# Side-chain replacements in a minibinder against the dehydratase FabZ

The binder covers a surface of bacterial 3-hydroxyacyl-[acyl-carrier-protein] dehydratase, FabZ, where β-strands lie beside helical segments and loops. Much of this surface is hydrophobic, with acidic and basic side chains interspersed. The binder is a three-helix protein of 94 residues.

Target sequence: MDISEIMAMLPHRYPFLMIDRVLELTPGQRVVALKNVTINEPHFTGHFPGQPVMPGVLVVEAIAQACGVMAMSAHPSFKERPLFLLGLDGIRFRQPIRPGDQLRITVVKASERRGIWFFEADVTVDGKTVVEGKVMATVIVDKPGSTP

Starting binder sequence: GDEEDDEEIKKYLEGGKQYIKEKIKVVEMMLKAIKEMLKGTTDPERREVYKENIKILEKQLKQLKKYLKAYEKLLKNDPDDVLYYFAKLLYYNQ

The predicted pose of the binder on its target:
Amino acid sequence: MDISEIMAMLPHRYPFLMIDRVLELTPGQRVVALKNVTINEPHFTGHFPGQPVMPGVLVVEAIAQACGVMAMSAHPSFKERPLFLLGLDGIRFRQPIRPGDQLRITVVKASERRGIWFFEADVTVDGKTVVEGKVMATVIVDKPGSTP
Amino acid sequence: GDEEDDEEIKKYLEGGKQYIKEKIKVVEMMLKAIKEMLKGTTDPERREVYKENIKILEKQLKQLKKYLKAYEKLLKNDPDDVLYYFAKLLYYNQ
């Protein structure tokens, strides 16, 4: 899945569209996405002067976008309703991520309950885990007054 | 049972709140960077692209601040109330 196909599926755009390519996709179950980290990204102007390090929150944003691809590929009716990241648990940043690194983002759907998807994420650079953790997300439904 | 689920969901939501806080900081950093690019560009088409990106980021920043308040308010309550409140907030901000 190239960037044009990702842009057709996800609503995210510059400067928040993080994933560049989808390498592997099992709809609703597993996704492997790619993020190239480059010096010309706007967050490197301030994070950190003289020592560029990718903000951890943007790695989590990339994970959320990978979750979105996995969920929307299984449910094309969600095209207008992006997956919303509700929560995180056990997120660990094991290594700094720098310009020149290529993030391999693996996400697996662990469970689904009460309309909430739970995912497990692992991010590697050169085969070594740099970020891992759990993500909780839901689909925003366009139903007026649909809950008590 | 459902009480154990609710405690687990609350734990995730605390992580979600922290994520929103950090995202606000990064959005502010990106916004500053793009405003500097606008100052350094005289080409009318590039200026319009930067202006549009600034509008998008400012809207996102406002929305993130609303989400942060929503997290703070709802973490005093049952997780089912949190999901209901978020659905209403997101629906009305379309």
């Amino acid at each position: 899945m190239d960037i044009s196909e990702i842009m057709a599926m996800l609503p995210h755009r510059y400067p928040f569209l993080m994933i560049d390519r989808v390498l592997e996709l099992t709809p609703g179950q597993r996704v492997v996405a790619l993020k190239n980290v480059t010096i010309n990204e706007p967050h490197f102007t301030g994070h950190f002067p003289g020592q560029p390090v990718m903000p951890g929150v943007l790695v989590v944003e990339a994970i959320a976008q990978a979750c979105g691809v996995m969920a929307m590929s299984a449910h094309p009716s969600f095209k207008e309703r992006p997956l919303f990241l509700l929560g995180l648990d056990g997120i660990r940043f094991r290594q700094p991520i720098r310009p020149g690194d290529q993030l391999r983002i693996t996400v697996v759907k662990a469970s689904e309950r009460r309309g909430i998807w739970f995912f497990e994420a692992d991010v590697t650079v050169d085969g070594k885990t740099v970020v891992e953790g759990k993500v909780m997300a839901t689909v925003i439904v366009d139903k007026p007054g649909s809950t008590p | 049972g459902d009480e154990e689920d609710d405690e687990e969901i609350k734990k995730y939501l605390e992580g979600g709140k922290q994520y929103i806080k950090e995202k606000i900081k990064v959005v502010e950093m990106m916004l500053k960077a793009i405003k500097e690019m606008l100052k350094g560009t005289t080409d009318p088409e590039r200026r319009e692209v930067y202006k549009e990106n600034i509008k998008i980021l400012e809207k996102q920043l406002k929305q993130l601040k609303k989400y942060l308040k929503a997290y703070e308010k709802l973490l005093k309550n049952d997780p089912d109330d949190v999901l209901y409140y978020f659905a209403k907030l997101l629906y009305y901000n379309q």

All structures and outcomes here come from computation, not from experiment. Each variant is built on, and compared with, the best design so far, called the incumbent. Residues belong to the binder unless marked as the target's.

## E8→K, K23→Q and L83→I

Together, E8→K, K23→Q and L83→I are predicted to reduce binding. Position 8 trades a salt bridge with target R113 for contact with target F118, and the salt bridge from position 23 to target E61 becomes a hydrogen bond. I83 keeps target I116 and adds target L86 and T138, apparently too little to offset the lost charge pairs.

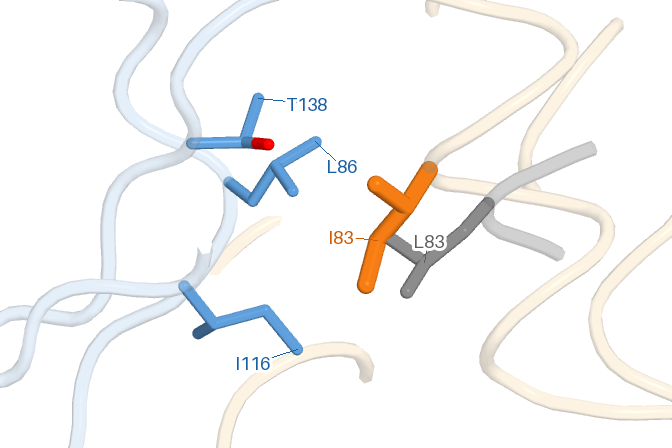
L83→I beside target L86, I116 and T138, with the old side chain gray, the new one orange and target residues blue. Each close-up shows one of several predicted models, with close polar atoms joined by dashes; a bond that most other predictions lack is treated as absent in the text.

## L83→N and Y84→E

The computed result for L83→N with Y84→E is essentially unchanged binding. L83 rests against target I116, whereas N83 only grazes that area, and position 84 has no stable partner in either form. The leucine contact seems dispensable here, but the starting design stays.

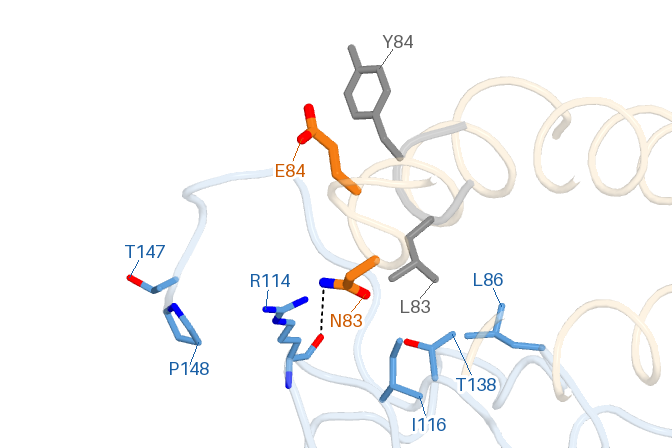
L83→N and Y84→E near target L86, R114, I116 and T138.

## Y19→E, E22→N and N53→Y

Applied to this binder, Y19→E, E22→N and N53→Y are predicted to be detrimental. E19 loses the tyrosine's contact with target L85 and its hydrogen bond to target E61, while N22 largely withdraws from target V57. Placing a carboxylate among hydrophobic residues, near another acid, plausibly outweighs the new hydrogen bond from Y53 to target Y14.

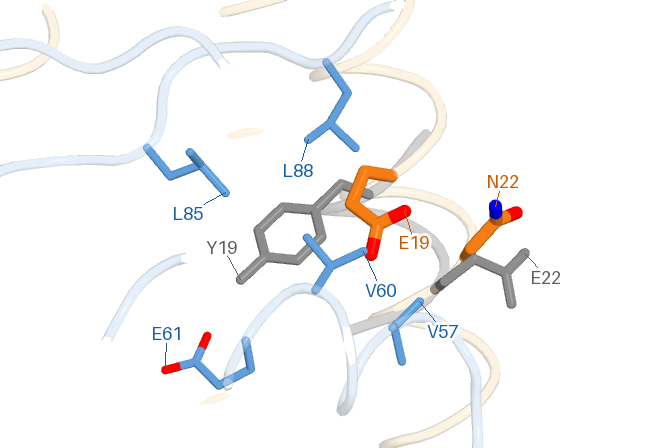
Y19→E and E22→N with target V57, V60, E61, L85 and L88.

## V26→M and Q60→M

For the V26→M, Q60→M variant, modelled binding is stronger than the incumbent's, and both replacements are kept. M26 meets target P55, V57 and L58 as valine did, and M60 remains against target F16. Flexible, nonpolar methionines may fit these patches better. Elsewhere, N53 gains a hydrogen bond to the backbone of target Y14, and I56 reaches target R13.

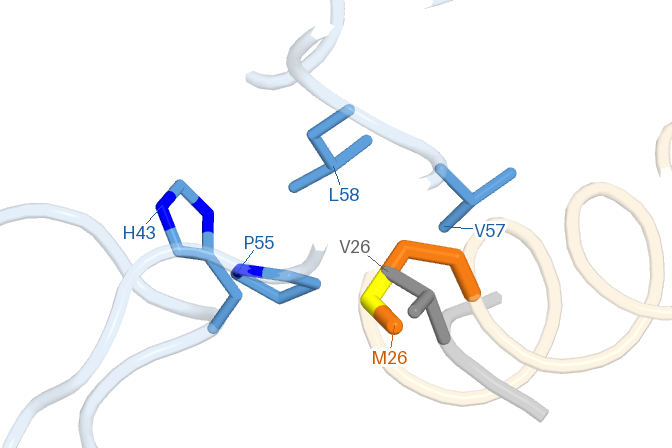
V26→M with target H43, P55, V57 and L58.

## E28→K, M30→Y and Y71→V

Compared with the incumbent, E28→K, M30→Y and Y71→V produce tighter predicted binding, and all are carried forward. Y30 retains target P15, F16 and L58, adds target M18 and P42, and hydrogen-bonds to target H43. Position 28 stays off the interface, and V71 gives up a hydrogen bond to the backbone of target L86. The new ring is the likeliest contributor, although it is not tested alone.

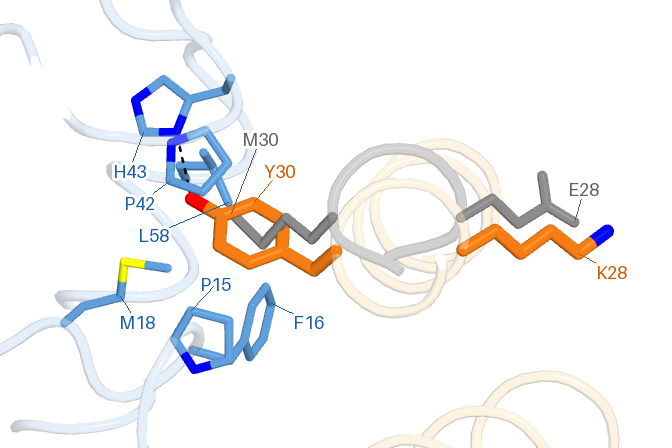
M30→Y and E28→K with target P15, F16, M18, P42, H43 and L58.

## G16→M and L83→Q

Carrying G16→M and L83→Q, the design is expected to bind far more weakly. G16 only skims the target strand, whereas M16 presses on target L85, L86 and G87. Q83 keeps its neighbours and adds a hydrogen bond to the backbone of target R114. Both L13 and I20 lose target L86, suggesting that bulk at position 16 wedges the first helix away.

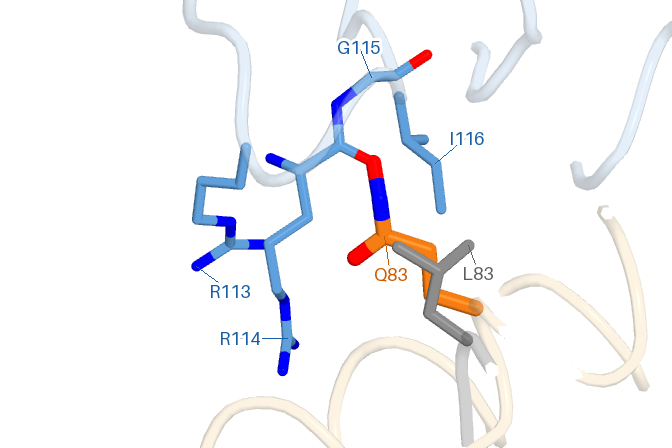
L83→Q with target R113, R114, G115 and I116.

## D5→E and Y67→E

The prediction for D5→E with Y67→E is reduced binding. E5 loses the salt bridge to target R113, and neighbouring D6 loses its own to target R114. E67 keeps target F84 but not target L86; a charged group probably covers this hydrophobic pair less well than a ring.

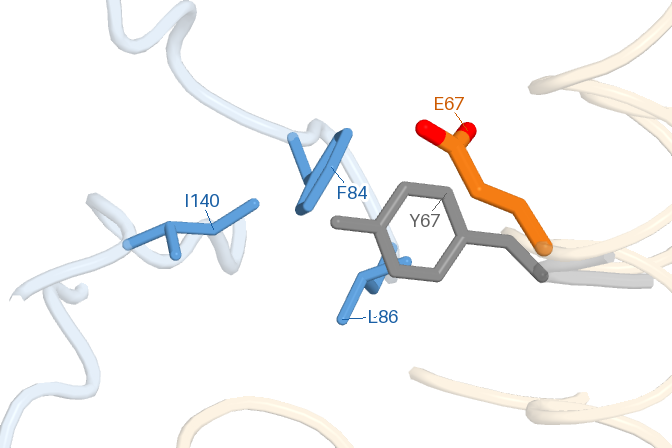
Y67→E with target F84, L86 and I140.

## E22→H and A87→N

On balance, E22→H and A87→N leave predicted binding unaffected. Histidine lies against target V57 as glutamate did, and position 87 merely shifts its glancing contact from target V141 and P144 to target R114. Neither replacement is adopted.

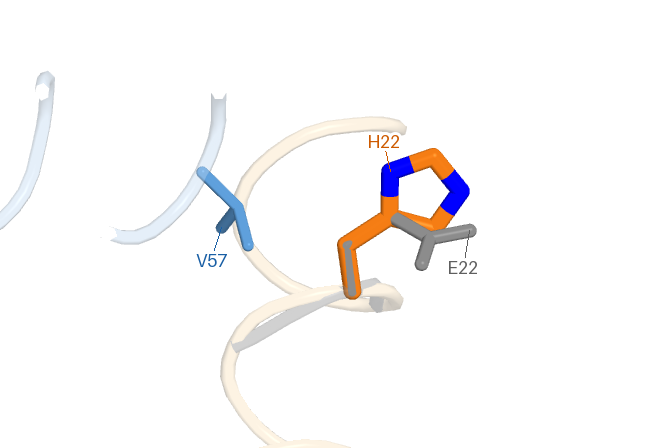
E22→H beside target V57.

## I9→M and L13→P

In this binder, I9→M and L13→P are predicted to be highly detrimental. Position 9 moves from target I116 and M136 to target F118, and P13 abandons target L86 and M136. The salt bridges of E8 and K11 also disappear. Proline lacks a backbone amide hydrogen and may distort this part of the first helix.

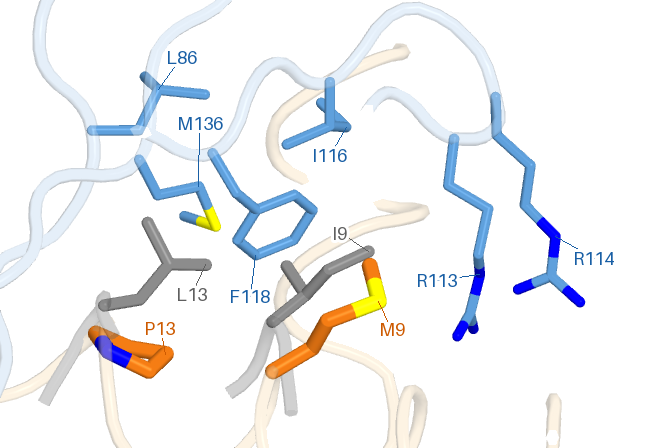
I9→M and L13→P with target L86, I116, F118 and M136.

## L83→I and Y92→L

The L83→I, Y92→L variant has computed binding on par with the incumbent, which stays. I83 holds target I116 but releases target R114, and L92 loses the tyrosine's contact with target P144. These contacts appear to matter little.

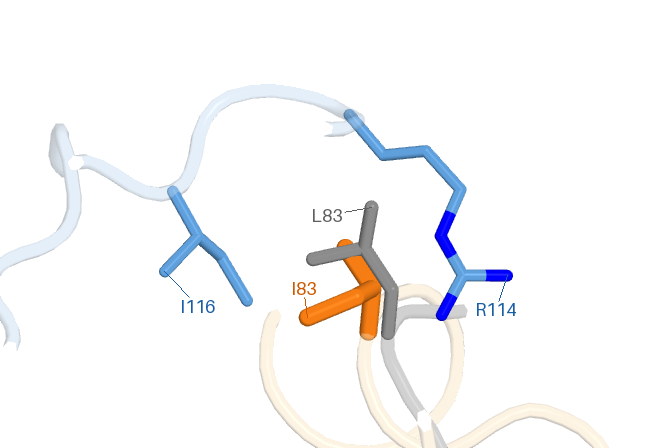
L83→I with target R114 and I116.

## D5→E and Y92→F

Relative to the incumbent, D5→E and Y92→F give equivalent predicted binding and are not kept. This time E5 preserves the salt bridge with target R113, while F92 leaves target P144. The tolerance of E5 here points to Y67→E as the likelier cause of the earlier decline.

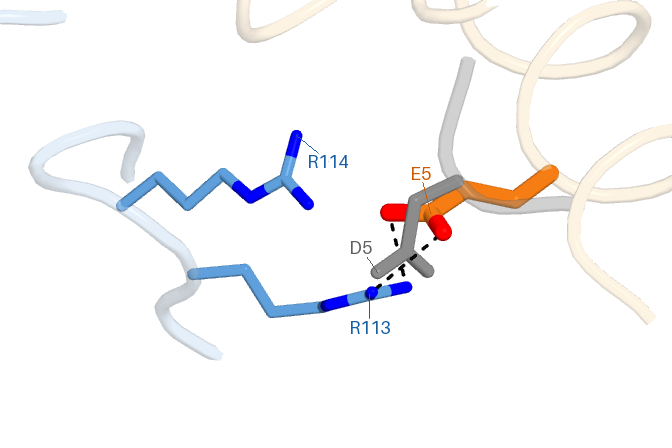
D5→E with target R113 and R114.

## K11→R and A70→I

With K11→R and A70→I, the design is expected to bind more strongly and becomes the incumbent. R11 maintains the salt bridge to target D89 with less packing, and position 70 has no persistent target contact before or after. Elsewhere, L64 reaches target F84 and D81 pairs with target R114, while D5 and D6 lose their salt bridges. The contacts do not clearly explain the gain.

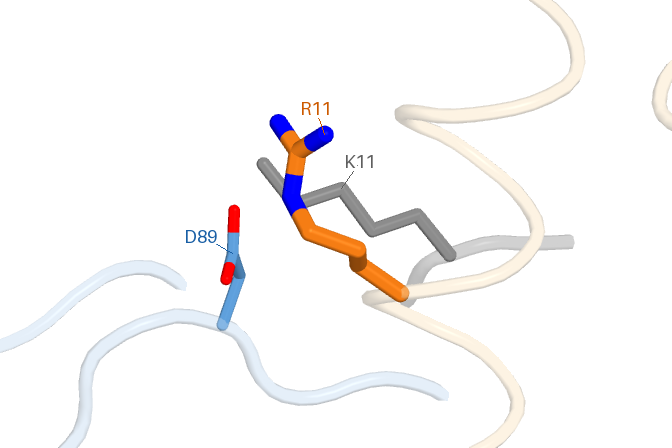
K11→R beside target D89.

## D81→N and A87→Q

Together, D81→N and A87→Q are predicted to reduce binding. Neutral N81 cannot sustain the salt bridge to target R114, and L83 loses target R113 and I116. Q87 lies against target R114, which alanine hardly reached, but this seems a poor substitute.

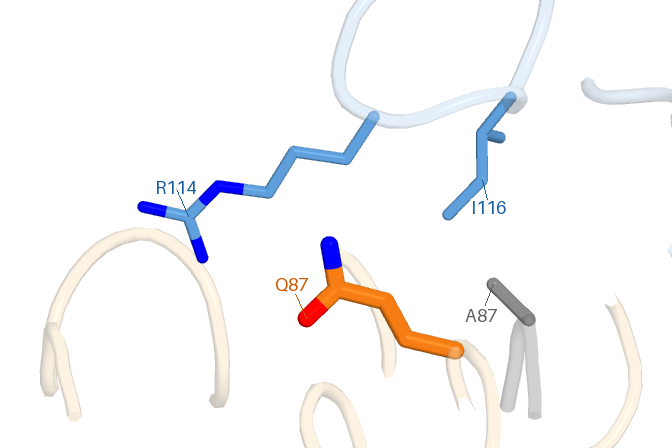
A87→Q with target R114 and I116.

## I56→T and Y84→E

The computed result for I56→T with Y84→E is poorer binding. E84 stays against target R114 and adds a salt bridge, but the smaller T56 leaves target R13 and only brushes target P11. Because Y84→E was tolerated in an earlier pairing, the lost isoleucine packing is the more probable cause.

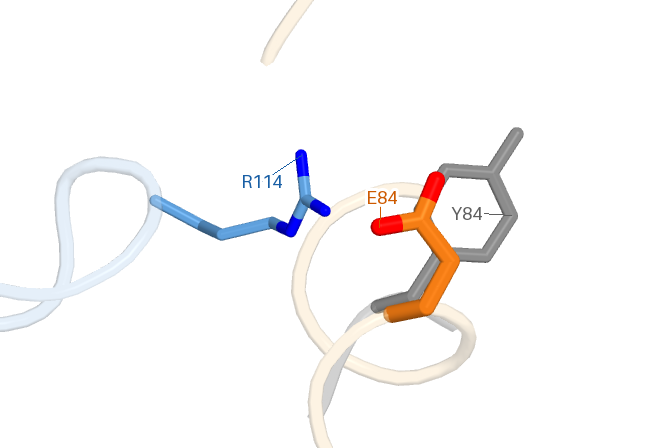
Y84→E beside target R114.

## Y19→W and E22→L

Applied to the incumbent, Y19→W and E22→L are predicted to be detrimental. W19 keeps the tyrosine's hydrophobic partners but hydrogen-bonds to the backbone of target V57 instead of target E61. L22 still touches target V57. Nearby, I20 loses target L86 and M26 loses target P55, so the larger ring may unseat the helix.

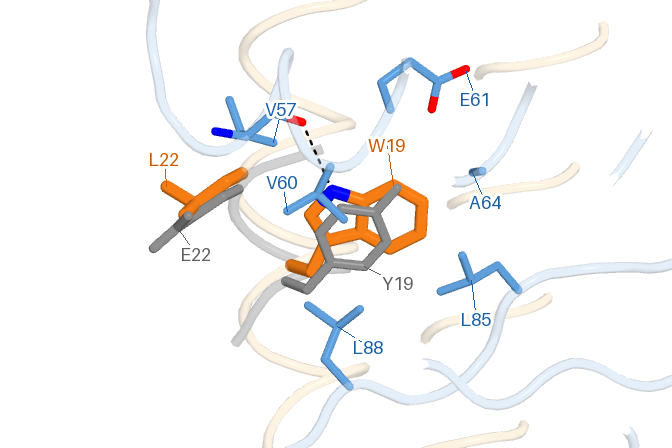
Y19→W and E22→L with target V57, V60, E61, A64, L85 and L88.

## E36→R and N53→D

For the E36→R, N53→D variant, modelled binding is weaker than the incumbent's. Position 36 remains off the interface. D53 loses close packing with target R13 and the hydrogen bond to the backbone of target Y14, perhaps because aspartate cannot donate a hydrogen bond as asparagine can.

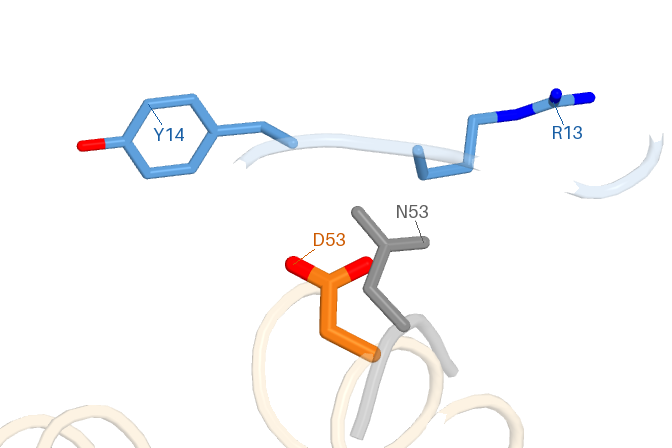
N53→D with target R13 and Y14.

## Y67→E and L90→N

Compared with the incumbent, Y67→E and L90→N produce looser predicted binding. E67 again loses target L86. N90 exchanges packing against target L86, I116 and T138 for a hydrogen bond to that threonine and contact with target I140. Both replacements put polar groups on a largely hydrophobic face, a likely cost.

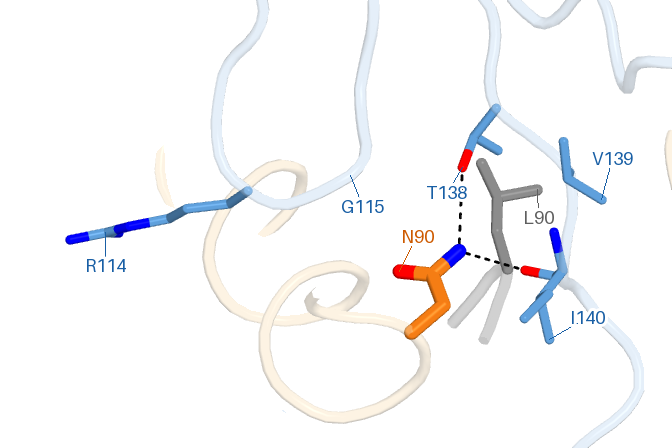
L90→N near target R114, T138 and I140, with the old binder superimposed on the new pose.

## I20→Y, A33→I and N53→D

Carrying I20→Y, A33→I and N53→D, the design is expected to bind far more weakly. Y20 leaves target L86 for target F84 and a hydrogen bond to the backbone of target L85. Position 33 stays marginal, and D53 detaches from target R13 and Y14. The decline exceeds that of the other N53→D variant, so added bulk at position 20 or 33 may compound it.

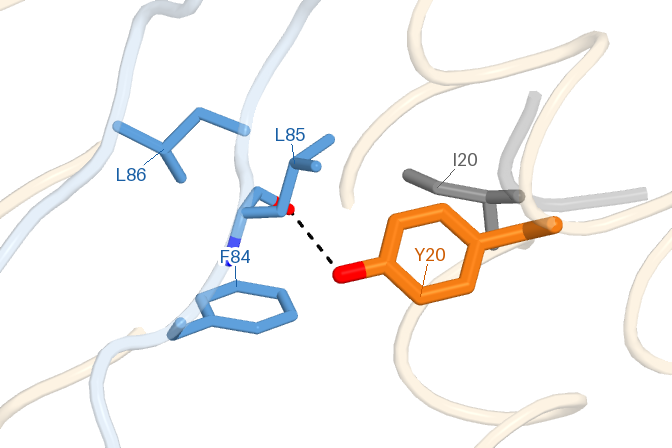
I20→Y with target F84, L85 and L86.

## The final design and what FabZ favors

The best design carries V26→M, Q60→M, E28→K, M30→Y, Y71→V, K11→R and A70→I. It is predicted to bind far better than the start, with a confidently modelled interface.

Final binder sequence: GDEEDDEEIKRYLEGGKQYIKEKIKMVKMYLKAIKEMLKGTTDPERREVYKENIKILEKMLKQLKKYLKIVEKLLKNDPDDVLYYFAKLLYYNQ

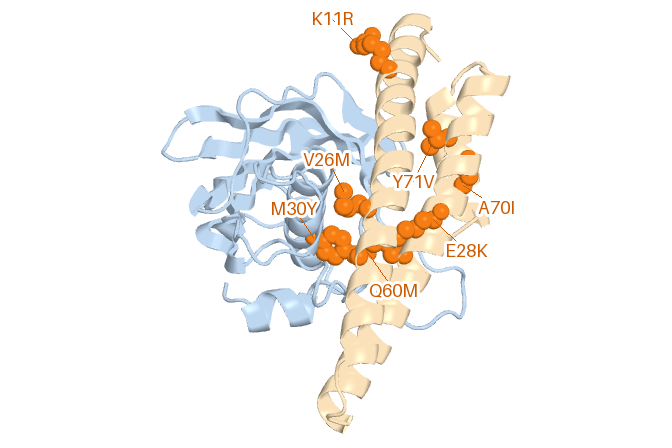
The final complex, with the target pale blue, the binder pale orange and side chains that differ from the start as orange spheres.

The predictions favor a first helix anchored by aromatic residues. Y12 lies across the target strands and pairs with the backbone of target L88, while Y19 and Y30 combine hydrophobic packing with hydrogen bonds to target E61 and H43, respectively. Methionines suit positions 26 and 60, an amide suits position 53, and hydrophobic or aromatic side chains suit positions 56, 67 and 90. Favored charges complement the target: E8 with target R113, R11 with target D89, K23 with target E61 and D81 with target R114. Positions 83 and 92 look more permissive.

Because the replacements come in groups, single-position preferences remain inferences. The predictions disfavor proline at position 13, added bulk at 16 or 20, glutamate or tryptophan at 19, aspartate at 53, and polar groups in place of the hydrophobic cover on target L86. A new hydrogen bond or salt bridge does not appear to repay lost packing reliably on this surface.